A helix that mixes exposed leucines and phenylalanines with arginines and glutamates poses a double problem: a binder must cover the nonpolar surface while accommodating the charges beside it. The target here, a bacterial HicB-like antitoxin domain-containing protein, presented such a helix near its C-terminus, along with a glutamate-rich surface on its N-terminal region.

Target sequence: MNENYIYPIKIKKEEGVFLITFPDFPEQMTEAEEESGVIRSAQEVLALCIIENEEQGIENPEPSMESALELEKGEKIVYVHVWMPYFRTITKEIYVKKTLTIPQRLDLLAKEKNINFSAVLVNGLKQELGLIDVQQQALDLARELRQELERFRTVREAFEKDRNTD

The starting design, an 86-residue minibinder with three helices: SEAEEIFEEMLEFFEENAEEFKKGGSEEEYEILKHMFKLLREIVRMDVSPKIKRMVRRLMRILKDIMDALEKYLARERKKNGKKRR

Co-folded model of the target and the binder:
């Protein structure tokens, strides 16, 4: 496992955000709301791509040279360093020990059912912190996307019919 | 999960048809794609799984490419209509 990577990114400011694309990972893009966040946003995407390749046994690409890159109007190239030990740490959950007391009756009942105490505690904390709602919110947005997809299909079919009546 | 199934359906649809959609489309298509892009942007900013983030970022990339091509197409169509009218 290599620990240091350097890759070019393309940056373009558009409609109040900074669009970021990755010549060596062309299916990826991200955004930053402010210029100060561009490098970190890019590092996060690059790190995830590198980790995925490592997990699949796929060799990471060699960084593109600036001379091989084509820039569109308003695009800039920046080379971004990714230090993998940091990003591997933030993608891995670190568990801590907690010593707690619970009523004996609950302990006996939970043990009889082979309940995983750590899992129940983690889930309960996620609920109290509002972290469970993220999954439902994401699903609600995904369902809205499916509705927009069906709308797009309908509008596209109408466009295709009009074009074909020439 | 249901969310993952939706993203996979969208990826399949847009990946297969992206080149045709880039050749041209309607203003309404562009507005729908813009709305989809904004929804995807919201999702990617949430604390969702790395798998979901990867799927959403890939969708955003495809949609951005289509939107950029449609923007150029629609600009050309407005020039044609302006010349016919004048």

All structures and shifts in binding described here were predicted by computer, not measured. Each variant carried mutations in the binder and was compared with the reference, the best design up to that point.

E2L+I6D, in helix 1, left predicted affinity about the same. Position 2 lost its contact with target L139 and its salt bridge to R143, while position 6 traded nonpolar packing for a salt bridge to target R146. Either those contacts mattered little or gains elsewhere offset them, and the starting design remained the reference.

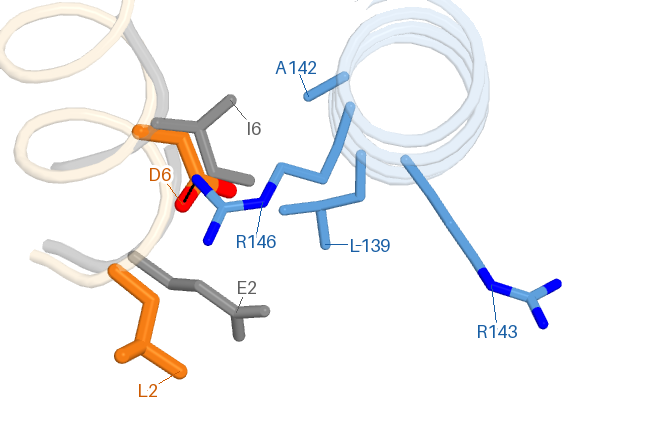
E2L and I6D beside target L139, A142, R143 and R146, with old side chains in gray, new ones in orange and target residues in blue. Throughout, dashed lines are the polar contacts of just the one model drawn; a bond that most other predictions lack is treated as absent in the text.

F21V+Y73A performed on a par with the reference in silico. Valine still reached target F152 and R156, suggesting that this spot on helix 1 did not require a ring. Binder Y73, in helix 3, had only grazed target F159.

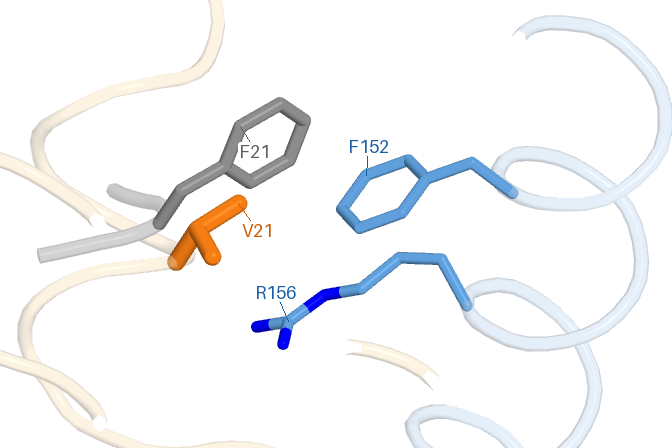
F21V beside target F152 and R156.

A3I+F14W made no clear difference to predicted binding. Isoleucine extended position 3's reach from target L139 to A138 and A142, and tryptophan kept position 14 against target L149 and F152. Meanwhile binder E9 lost its salt bridge to target R153, perhaps cancelling any benefit.

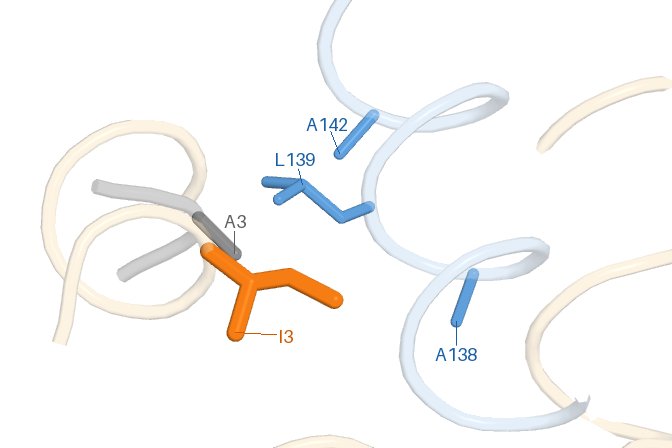
A3I with target A138, L139 and A142.

With L39I+E42S, in helix 2, predicted affinity again hardly moved. Isoleucine preserved leucine's contacts with target E144 and L145 and added L141, a conservative exchange. Position 42 stayed on the fringe of target L141.

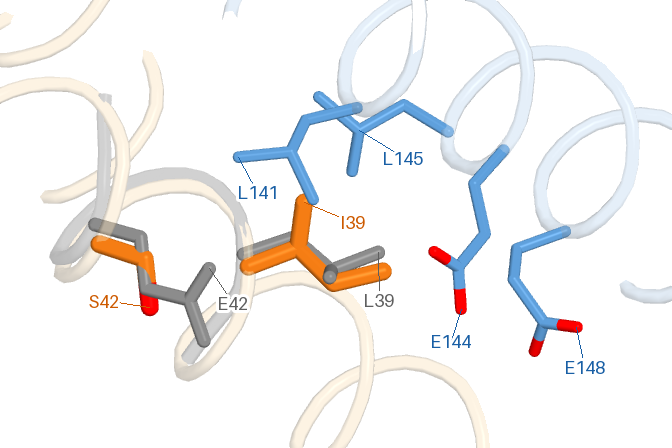
L39I and E42S facing target L141, E144, L145 and E148.

E29R+R57H underperformed badly in silico, and the binder could not be placed reliably. In the reference, E29 of helix 2 formed a salt bridge with target R156, and R57 of helix 3 rested on target V45. Putting arginine opposite arginine was a plausible cause, though the pair did not separate the two mutations.

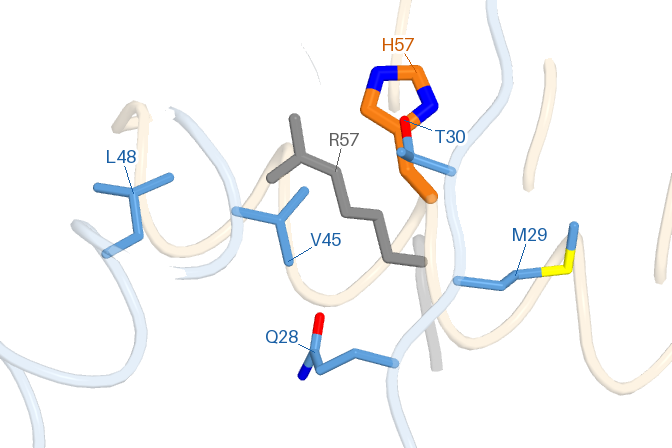
R57H near target M29, T30 and V45, with the variant overlaid on the reference pose.

S26Y+F37V was predicted to bind far more weakly, with no trustworthy model of the complex. Binder S26, in a loop, had only skimmed target V155 and F159, whereas F37 in helix 2 lay against target M29. Tyrosine may have strained the loop, or valine may have left the methionine poorly covered.

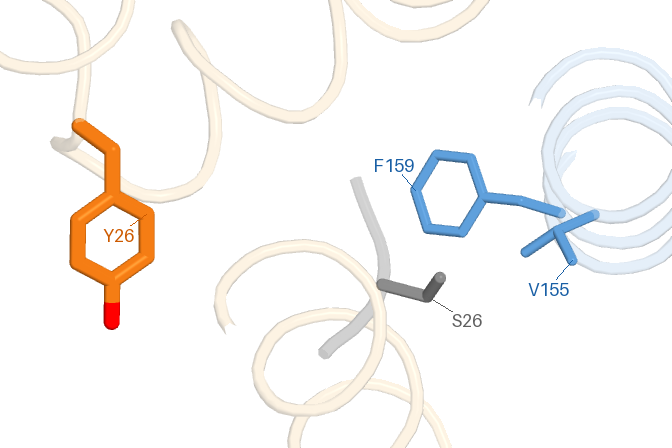
S26Y near target V155 and F159, with the variant superimposed on the reference pose.

M36I+R57H outperformed the starting design in silico and became the reference. In helix 2, isoleucine kept contact with target L145 and E148 but gave up L149. Histidine stayed against target V45, reached T30 and hydrogen-bonded to the M29 backbone, while nearby binder R54 gained contact with target L48 and a salt bridge to E55. The compact ring may have seated helix 3 better, although neither mutation was tested alone. Its presence here also pointed to E29R as the likelier problem in the earlier pair.

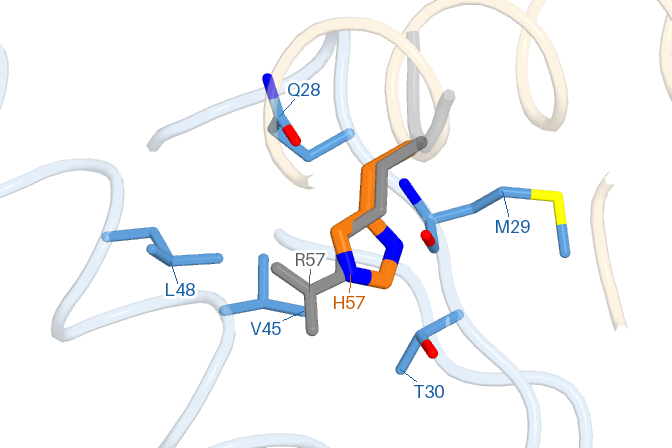
R57H among target Q28, M29, T30, V45 and L48.

G25K+R61K was predicted to bind more tightly still, and both mutations were carried into a new reference. Where glycine had scarcely met the target, lysine lay along R156 and F159. Its long hydrocarbon stem may have contributed enough to outweigh placing a positive charge near target R156 and R163. In helix 3, K61 remained against target E27, Q28 and M29, without arginine's hydrogen bond to the P26 backbone.

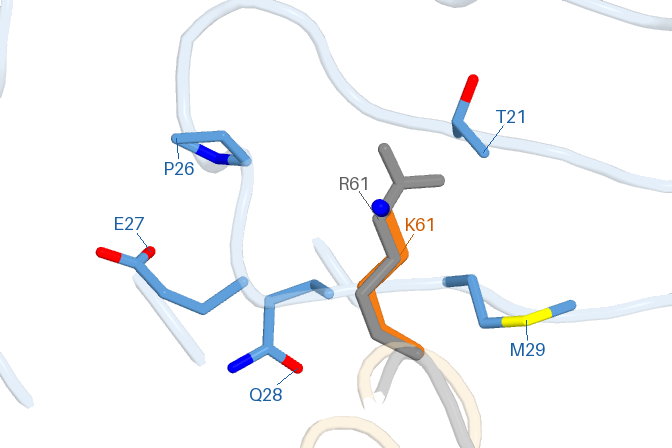
R61K beside target P26, E27, Q28 and M29.

For E2S+I32A, predicted affinity was lower. Binder I32, in helix 2, had nestled among target R151, F152 and V155, whereas alanine only brushed F152. Serine lost the salt bridge to target R143, but the earlier E2L variant had lost it without evident cost, so the missing bulk at 32 was the stronger suspect.

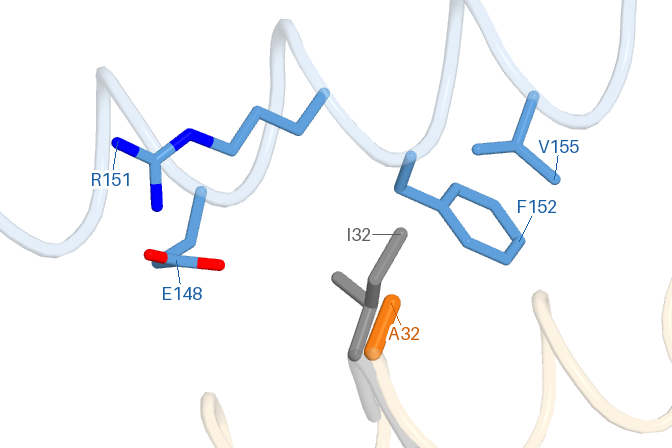
I32A facing target E148, R151, F152 and V155.

K25V+E42Y underperformed in silico. The shorter valine lost target F159 and hardly reached R156, while tyrosine remained as peripheral to target L141 as glutamate had been. Binder E9 also lost its salt bridge to target R146. The result fitted the idea that reach at loop position 25 mattered more than charge repulsion.

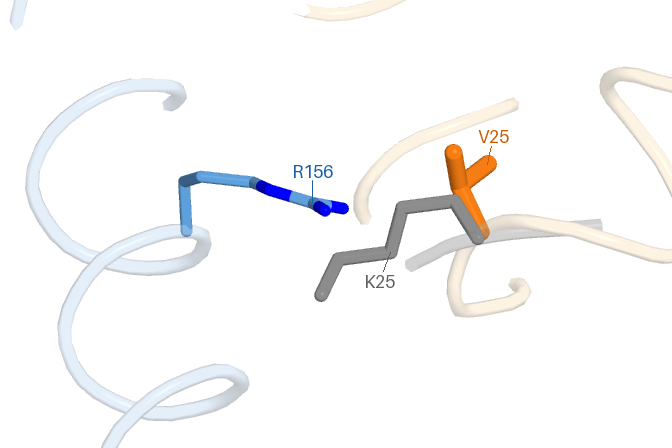
K25V beside target R156, with the old binder overlaid on the new pose.

F14I+I36T had a much lower predicted affinity. Position 14 no longer held target L149, and threonine at 36 kept target L145 but lost E148. One side chain had become smaller and the other smaller and more polar, which probably thinned the nonpolar cover over the target helix.

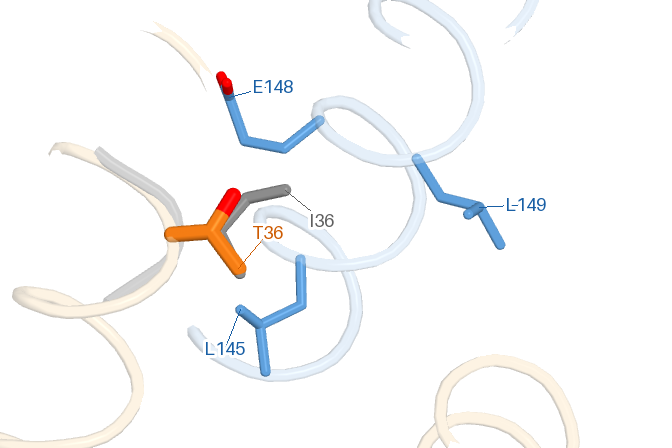
I36T with target L145, E148 and L149.

E20D+K53L was predicted to bind much more weakly. In helix 1, aspartate kept the salt bridge to target R156, added a backbone hydrogen bond and still sat near the like charge of E160. In helix 3, leucine retained only a trace of lysine's contact with target L48. These modest changes did not explain so large a drop.

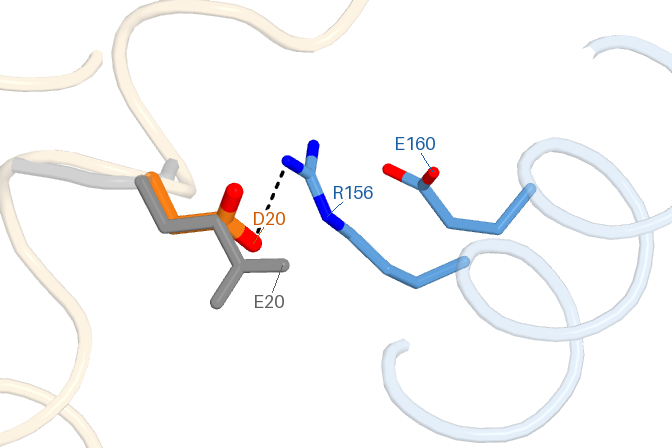
E20D near target R156 and E160.

I32T+L40K underperformed severely in silico and yielded no dependable bound arrangement. Both original residues had supplied nonpolar contacts from helix 2, I32 to target R151, F152 and V155, and L40 to target L145. Burying a hydroxyl, and especially a charge, costs favorable interactions with water, which may account for the result.

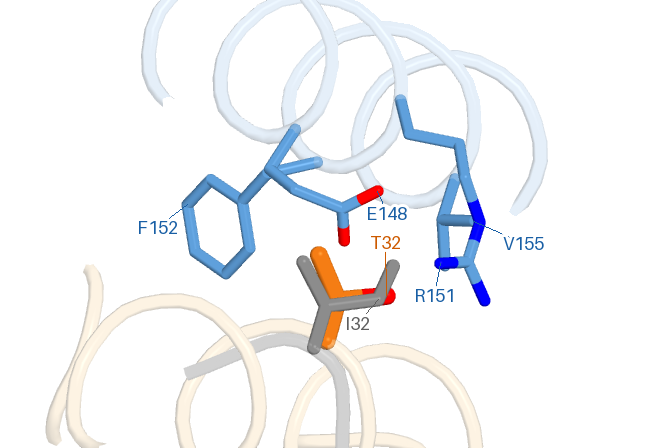
I32T near target R151, F152 and V155, with the variant placed on the reference pose.

With F14Y+E29R, predicted affinity was far lower and the binder's placement was uncertain. Tyrosine added a hydroxyl to a ring that had touched target L149, although tryptophan had been tolerated there. Both variants containing E29R had now fared poorly, strengthening the inference that reversing this charge beside target R156 was harmful.

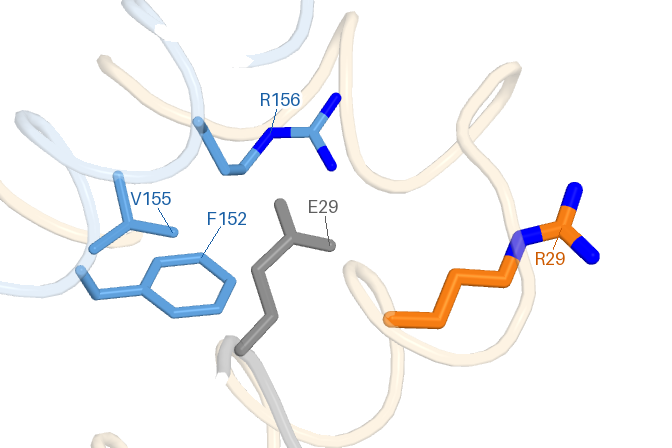
E29R near target F152, V155 and R156, with the variant overlaid on the reference pose.

I36Y+M46I underperformed by a wide margin in silico. Isoleucine at loop position 46 kept methionine's contacts with target V134, Q137 and A138. Tyrosine hydrogen-bonded to the backbone of target L145 but lost E148, and binder H35 switched its hydrogen bond from target E148 to E144. That rearrangement suggested that the ring was too bulky for position 36.

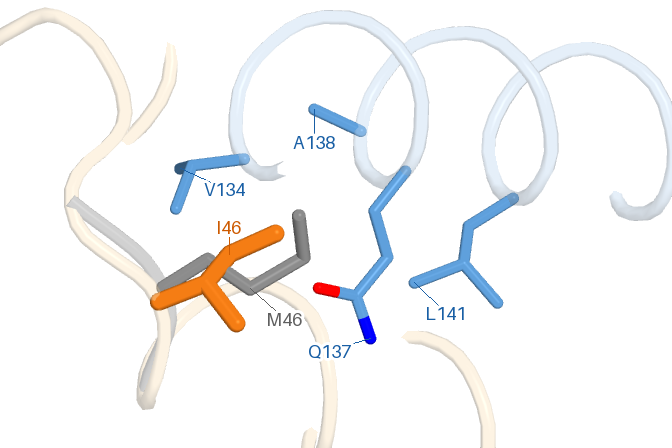
M46I beside target V134, Q137, A138 and L141.

The best design overall was therefore G25K+M36I+R57H+R61K, which had a confidently modelled interface and was predicted to bind far more tightly than the start.

Final sequence: SEAEEIFEEMLEFFEENAEEFKKGKSEEEYEILKHIFKLLREIVRMDVSPKIKRMVHRLMKILKDIMDALEKYLARERKKNGKKRR

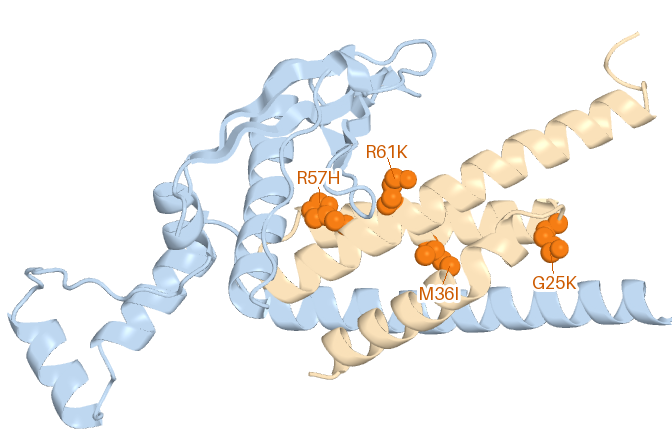
The whole final complex, with the target in pale blue, the binder in pale orange and the side chains that differ from the start as orange spheres.

Against this target, the predictions favored a continuous nonpolar face over the stripe formed by L145, L149, F152 and V155. Binder F7, M10, F13, F14, I32, L33, I36, L39 and L40 supplied it, with an apparent preference for a large ring at 14 and medium-sized aliphatic side chains at 32, 36 and 40. At its edge, they favored an acid at binder position 29 to pair with target R156, and a long side chain at 25 to reach target F159. On the target's N-terminal surface, the favored design surrounded M29 with binder F37, K61 and a backbone-bonding H57, while binder R41, R45, R54 and K64 paired with target glutamates.

Because mutations came in pairs, these positional preferences remain inferences. Binder positions 3, 21 and 39 accepted other nonpolar residues. The predictions argued against a positive charge at 29, small or polar residues in the nonpolar face and an aromatic ring at 36, as well as the pairs S26Y+F37V and, for unclear reasons, E20D+K53L.